# Tuning a nanobody against a Gordonia YCII-related protein

The target is a YCII-related domain-containing protein from Gordonia, possibly just one domain of it. The binder, a 124-residue nanobody, sits on a patch where the target's loops, strands and a helical stretch meet.

Target sequence: MTTRISVGQHEALMLLASEQPDPAIQEQMALVTTYEGPATMARLDVPSSGRVRQKDGPCPSAIAVVDGSGELVGELILWIANGRIETVEQTWYSAESPKALPSRESVATYGDLGFCSR

Starting nanobody: EVQLVESGGGLVRAGGSLRLSCAASLRGLDFNRAFFGWFRQDPGKEREFVAAISWSGGRTSYPDSVKGRFTISKDNARNAVYLQMNNLKPEDTAVYYCAVVRPLLRGSFRVDYWGQGTQVTVSS

Backbone model:
């Protein structure tokens, strides 16, 4: 099942990509327009032939998912497989899993939440 | 059911160090997905934020009053959160509370669960 990524959702994914140290991750994310599977494990359709330097597995920087009051309700985590961005994982605190990827206004960096690396 | 038990408090001379521990029992809440903080309270005053750590352990937050002297850490294998306090000053005297927190924008927190507290006394 293929799902189209809205402009606002793509902006959220670009924020997630921009938090990573490897600029190739942003370049690959810029080309993504659809994903497959649930919004909690969204497998990105990546048309790039390039490779990222980040090792397979989760990228080091997540971003927060926030609700309308600004309260953290989940995270987005980017996964690398075979030298490419592969999956966006969305975690949640509520009993019900999210049905869609968040849009840009529903995400924040950990800097926006008052946290620093280290 | 969430329970937080602090330990490691005590009396220490100014300039000394203490390490506080917080043992977490988080039935129904995944320790690896929880944010934790330390707060402190002087008698008759509101609780003051001291430190917070993200659920991954890679990000921390401190007010200027303790930055560079205090370090929060967590150990997922032991379900424990720590506060290393160095170069202690008499004004650090307080009851210290471990907490499960949820971050809000602009650096504030909602506290979901409080510990019972441990006394730290710094003599001059």
């Amino acid at each position: 099942m293929t799902t189209r990524i809205s402009v606002g959702q793509h902006e959220a994914l670009m924020l997630l990509a921009s938090e990573q140290p490897d600029p190739a991750i942003q370049e690959q994310m810029a080309l993504v327009t659809t994903y497959e599977g649930p919004a909690t494990m969204a497998r990105l359709d990546v048309p790039s032939s390039g490779r990222v330097r980040q090792k397979d597995g989760p990228c080091p920087s997540a971003i927060a998912v926030v609700d309308g009051s600004g309260e953290l309700v989940g995270e987005l985590i980017l996964w690398i497989a075979n030298g490419r961005i592969e999956t966006v994982e969305q975690t949640w605190y509520s009993a019900e899993s999210p049905k869609a990827l968040p849009s840009r206004e529903s995400v924040a960096t950990y800097g926006d939440l008052g946290f620093c690396s280290r | 059911e969430v329970q937080l038990v602090e330990s490691g408090g005590g009396l220490v001379r100014a300039g000394g160090s203490l390490r506080l521990s917080c043992a977490a029992s988080l039935r129904g809440l995944d320790f690896n997905r929880a944010f934790f903080g330390w707060f402190r309270q002087d008698p008759g005053k509101e609780r003051e934020f001291v430190a917070a750590i993200s659920w991954s352990g890679g990000r921390t937050s401190y007010p200027d009053s303790v930055k560079g002297r205090f370090t929060i850490s967590k150990d997922n294998a032991r379900n424990a959160v720590y506060l290393q306090m160095n170069n202690l000053k008499p004004e650090d005297t307080a009851v210290y509370y471990c907490a499960v927190v949820r971050p809000l924008l602009r650096g504030s927190f909602r506290v979901d669960y409080w510990g019972q507290g441990t006394q730290v006394t710094v003599s001059s």

Every structure and binding outcome here is computed, not measured. Residues are numbered sequentially along each chain, not by an antibody scheme. Each variant is built on and compared with the best design so far, called the template.

## 1. L104T

Suppose the binder's CDR3 gets L104T. What happens to binding?

Prediction: It probably weakens. L104 rests against target E71, and with the shorter, polar threonine no reliable binding pose emerges. The position may need a longer reach. The starting design remains the template.

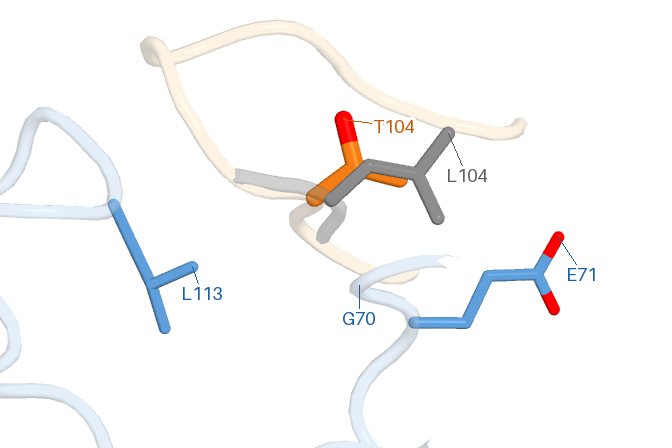
L104T near target G70, E71 and L113, with the old side chain gray, the new one orange and target residues blue. Throughout, dashed lines are the polar contacts of just the one model drawn; the text counts only contacts that most of the models share.

## 2. S54K

Is S54K, in CDR2, a neutral change?

Prediction: No, it is expected to help. Serine only grazes target F115, whereas lysine forms a salt bridge with target E75 and lies against target Y110. Binder R33 also gains contact with target Y93. These gains apparently outweigh the lost hydrogen bonds from binder W55 and G58 to target E75 and R118. S54K joins the template.

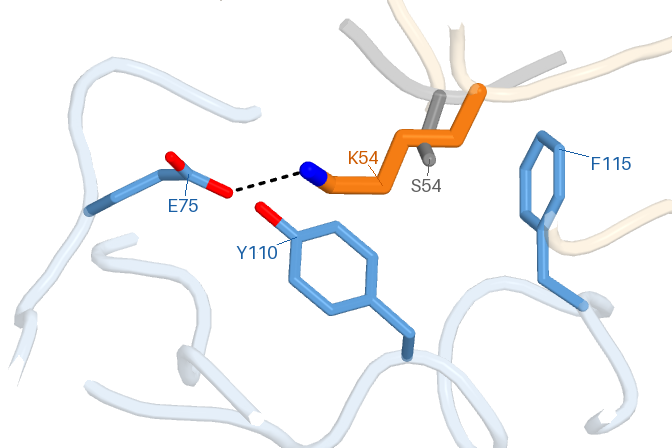
S54K with target E75, Y110 and F115.

## 3. F35H and L104D

Assume F35H and L104D go in together. Is binding predicted to drop?

Prediction: Yes, sharply, with no dependable pose. F35, in CDR1, nestles against target L72, Y110 and F115, a greasy surface that probably suits histidine less well. Aspartate at 104 would put a negative charge beside target E71. Either could be responsible.

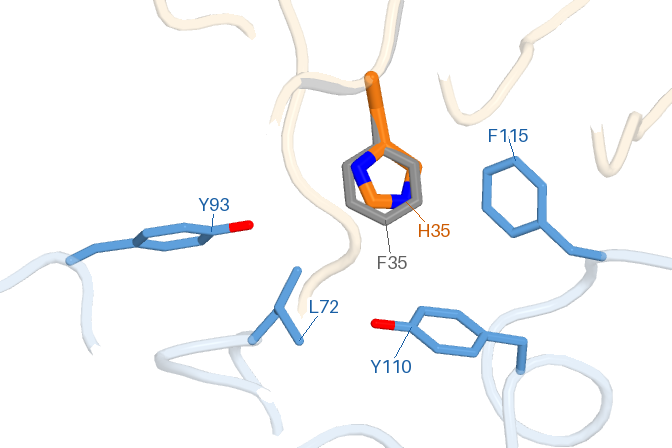
F35H laid onto the template's pose, with target L72, Y93, Y110 and F115.

## 4. R59S

Does the R59S variant bind more tightly than the template?

Prediction: No, modelled binding is essentially unchanged. This CDR2 arginine touches target Y110, F115 and C116, while serine keeps only F115. The long side chain seems dispensable here, but the template stays as it is.

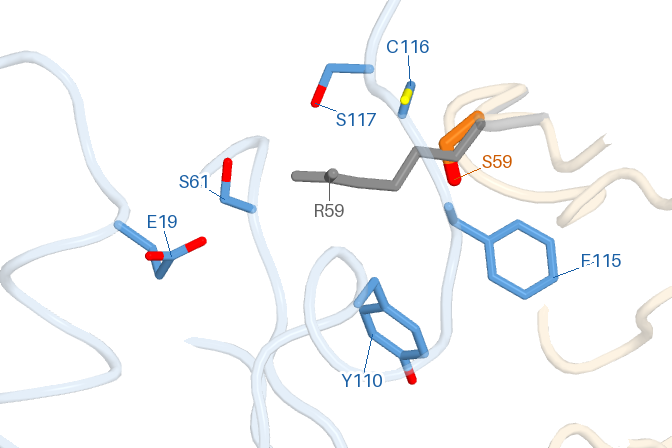
R59S with target E19, S61, Y110, F115, C116 and S117.

## 5. P103G and R110M

Suppose CDR3 takes both P103G and R110M. How does binding respond?

Prediction: It likely becomes much weaker, and the binder cannot be placed with confidence. In the template, P103 makes a backbone hydrogen bond with target L72 and fits against L72, L113 and F115. Binder R110 forms a salt bridge with target E71. Glycine removes a rigid ring and methionine a charge, and their effects cannot be separated here.

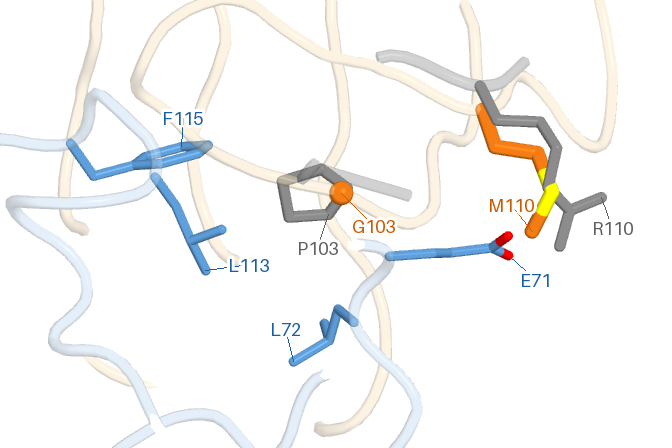
P103G and R110M laid onto the template's pose, with target E71, L72, L113 and F115.

## 6. A34L

Is A34L, in CDR1, neutral for binding?

Prediction: Yes, it is computed to be about neutral. Neither side chain holds a steady contact with the target. Binder R59 gains a hydrogen bond to the backbone of target C116, without evident benefit. The template keeps alanine.

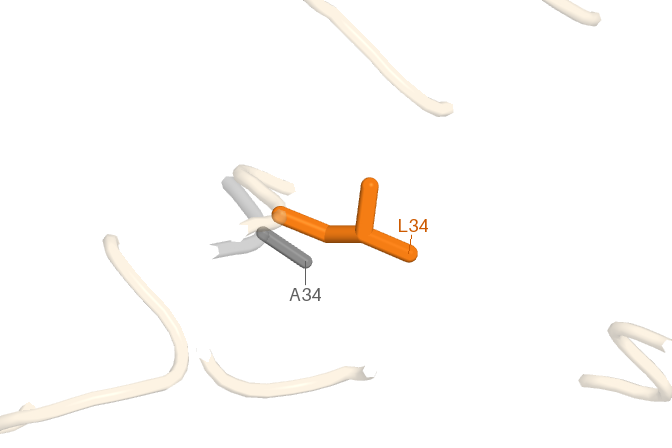
A34L, with no target residue near enough to draw.

## 7. R110Y

Assume the binder carries R110Y. Is binding expected to fall?

Prediction: Yes, it is predicted to fall. The salt bridge to target E71 disappears, and the uncharged tyrosine finds no lasting partner. Binder R102 also loses its packing against target E71 and L72, and binder R106 its backbone hydrogen bond with target D112. R110 may therefore help seat the whole CDR3 loop.

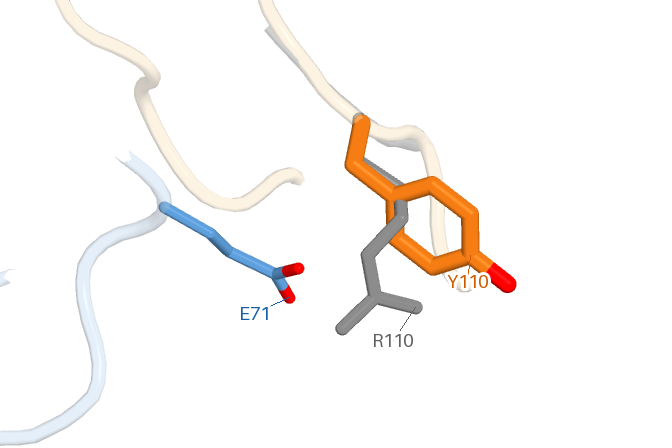
R110Y beside target E71.

## 8. R102Y

Does R102Y, in CDR3, give tighter binding than the template?

Prediction: No, predicted binding is far weaker. R102 forms its own salt bridge with target E71 and lies along E71, L72 and Y93. Tyrosine yields no trustworthy pose, suggesting that a ring cannot replace this mix of charge and flexible reach.

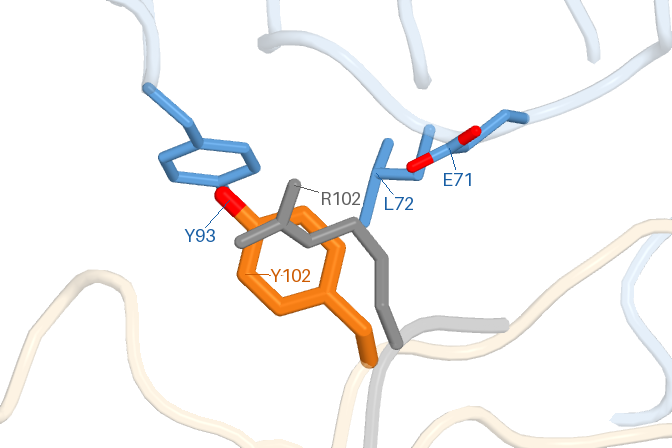
R102Y with target E71, L72 and Y93.

## 9. G57D

Suppose G57D is introduced into CDR2. What happens to binding?

Prediction: It likely improves. Glycine has no steady contact, while aspartate settles against target R118. Their opposite charges may help, although no salt bridge is modelled. Binder R59 now touches R118 too, and trades packing against target C116 for a hydrogen bond to its backbone. G57D joins S54K in the template.

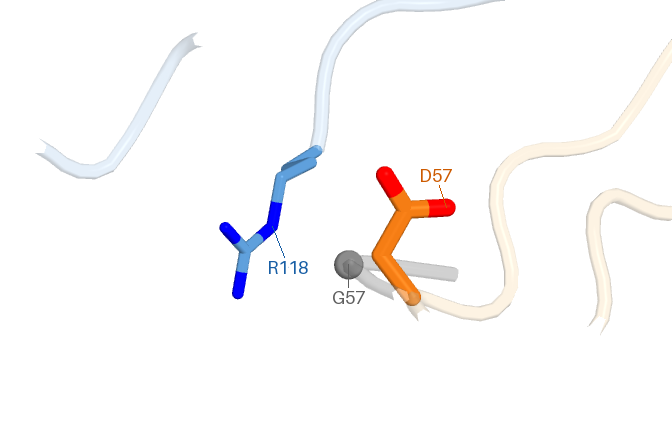
G57D beside target R118.

## 10. D57V

Is D57V, at the same position, a neutral substitution?

Prediction: No, it is expected to do considerable harm. Valine's backbone hydrogen-bonds to target R118, but binder positions 57 and 59 both stop packing against that residue. Binder R102 also loses packing against target E71 and L72. A branched, nonpolar side chain may fit this loop less well than glycine or aspartate.

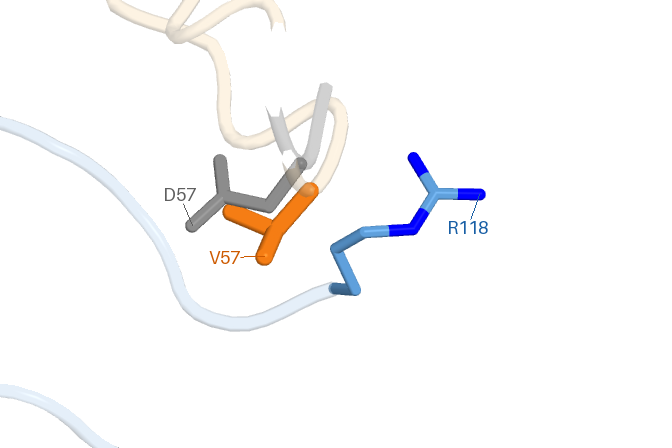
D57V beside target R118.

## 11. L105T

Assume CDR3 receives L105T. Is binding predicted to decline?

Prediction: Yes, a decline is expected. L105 lies against target G70, D112 and L113 and shares a backbone hydrogen bond with G70. Threonine merely brushes G70 and L113, and neighboring binder R106 loses its backbone bond to target D112. Leucine's nonpolar bulk probably holds this stretch in place.

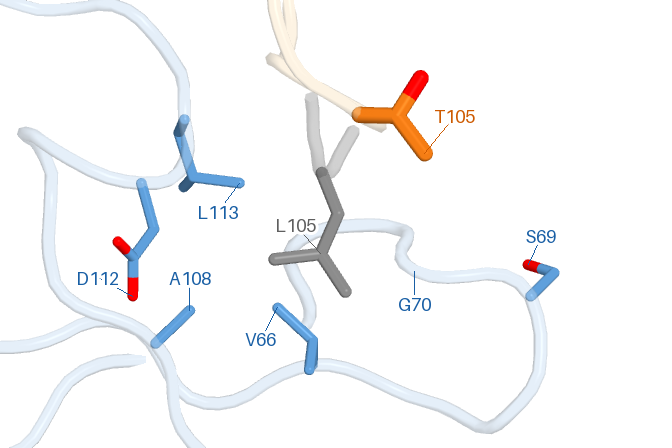
L105T with target V66, S69, G70, A108, D112 and L113.

## 12. R110W

Does the R110W variant hold the target more tightly than the template does?

Prediction: No, computed binding is much weaker. Tryptophan gives up the salt bridge and packing with target E71 and makes no stable contact in return. As with tyrosine, binder R102 stops packing against target E71 and L72. Size seems no substitute for charge.

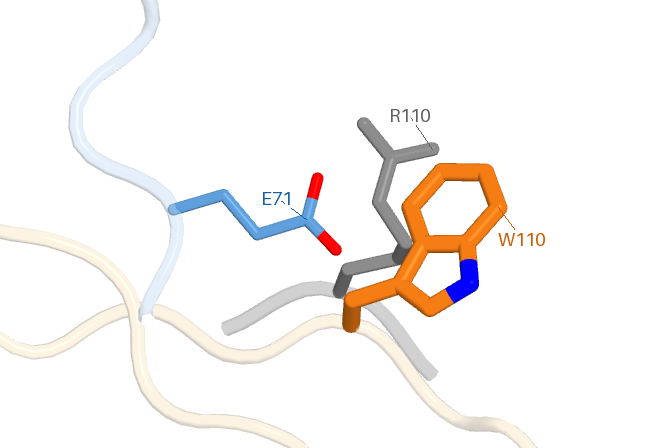
R110W beside target E71.

## 13. R110D

Suppose the binder gets R110D instead. What becomes of binding?

Prediction: It probably weakens. Aspartate replaces the salt bridge with a like charge near target E71, and binder R102 loses packing against target E71, L72 and Y93. Loss of the positive charge is common to every replacement at 110, though the contacts do not explain why tryptophan costs more than aspartate.

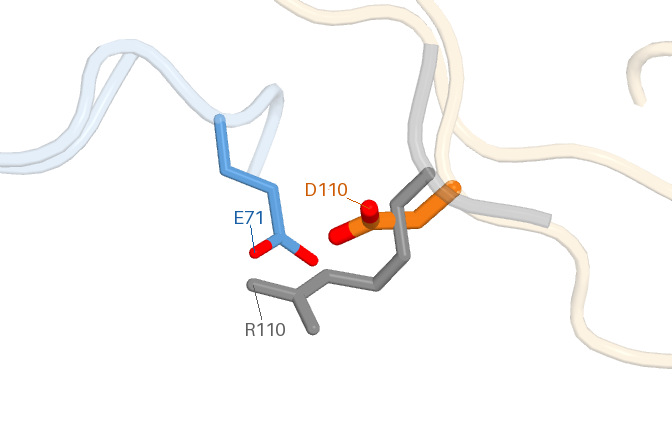
R110D beside target E71.

## 14. K54R and R110Y

Is the pairing of K54R with R110Y neutral?

Prediction: No, it is modelled as highly detrimental. Arginine at 54 preserves lysine's contacts with target E75 and Y110, while the binder's new tyrosine again forfeits the bridge to target E71. Binder D57 and R59 lose packing against target R118, as does binder R102 against E71. R110Y alone hurts an earlier template, but K54R's share is unknown.

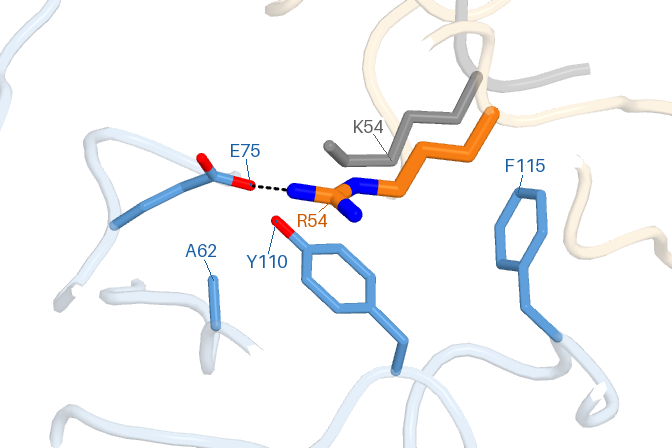
K54R with target A62, E75, Y110 and F115.

## 15. R33F and G107H

Assume R33F enters CDR1 and G107H enters CDR3. Is binding expected to drop?

Prediction: Yes, it is predicted to drop. Phenylalanine sits against target T91 and Y93 and retains the backbone bond to Y93, but cannot supply arginine's hydrogen bond to the backbone of target W92. Histidine leans on target G114, which glycine only skims, while binder R106 loses its backbone bond with target D112. Neither substitution can be singled out.

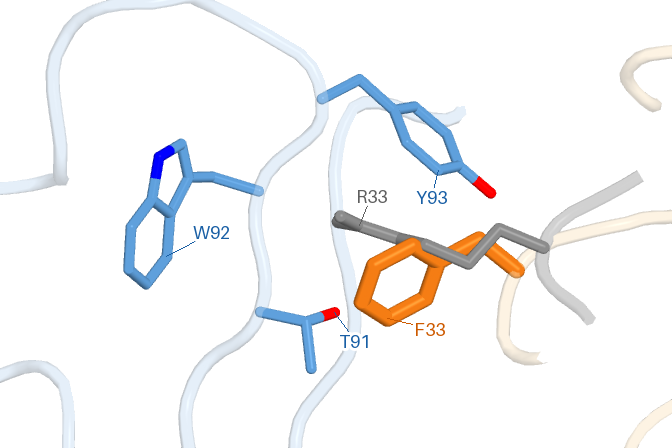
R33F with target T91, W92 and Y93.

## 16. P103M and L105M

Does a variant with P103M and L105M bind more tightly than the template?

Prediction: No, modelled binding is far weaker, with no convincing pose. In the template, both CDR3 residues touch target L113, and their backbones pair with target L72 and G70. Methionine is also nonpolar, so shape or rigidity probably matters at one or both positions.

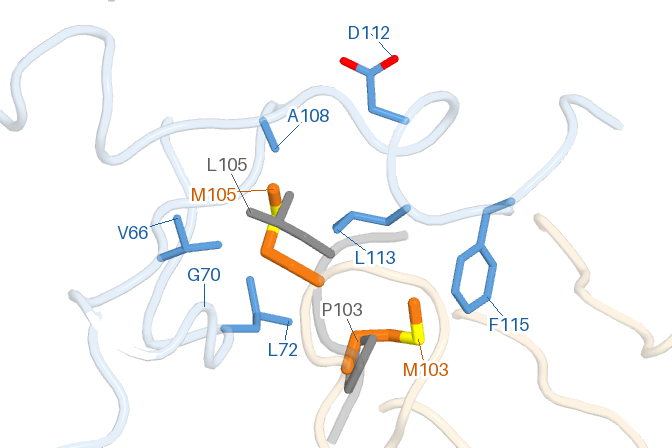
P103M and L105M with target V66, G70, L72, A108, D112, L113 and F115.

## 17. R59S and L104R

Suppose R59S and L104R are introduced together. What happens to binding?

Prediction: It likely strengthens. Arginine at 104 keeps leucine's contacts with target G70 and E71 and adds a salt bridge to E71. Serine at 59 retains only target F115, which binder K54 now also touches, and binder D57 loses its contact with target R118. Since R59S is neutral on an earlier template, the new bridge is a plausible explanation, but L104R is never tested alone. Both substitutions are kept.

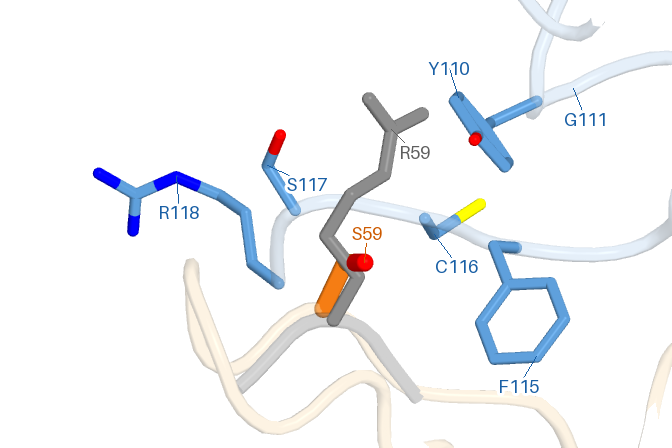
R59S with target Y110, G111, F115, C116, S117 and R118.

## What this target wants from a binder

The best design is variant 17, carrying S54K, G57D, R59S and L104R. It is predicted to bind far better than the starting nanobody, with a confidently modelled interface.

Final nanobody: EVQLVESGGGLVRAGGSLRLSCAASLRGLDFNRAFFGWFRQDPGKEREFVAAIKWSDGSTSYPDSVKGRFTISKDNARNAVYLQMNNLKPEDTAVYYCAVVRPRLRGSFRVDYWGQGTQVTVSS

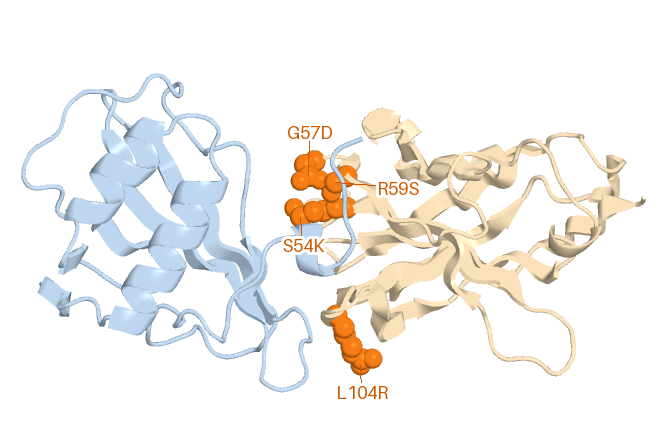
The final complex, with the target pale blue, the binder pale orange and side chains that differ from the start as orange spheres.

The predictions favor long, positive side chains facing the target's glutamates: binder R102, R104 and R110 around E71, and binder K54 at E75. They also favor a fitted nonpolar cover over target L72, Y110, L113 and F115, supplied chiefly by binder F35, A52, P103, L105 and F109.

Backbone hydrogen bonds from binder T60, P103, L105 and R106 appear worth preserving, as does binder R33's bond to target W92. In the binder, aspartate is preferred at 57, serine suffices at 59, and 34 tolerates leucine.

The predictions argue against aromatic residues at binder positions 102 and 110, negative charge near target E71, threonine at binder 104 or 105, and valine at 57. Replacing binder R33, F35 or P103 also looks risky, though that evidence comes only from paired substitutions.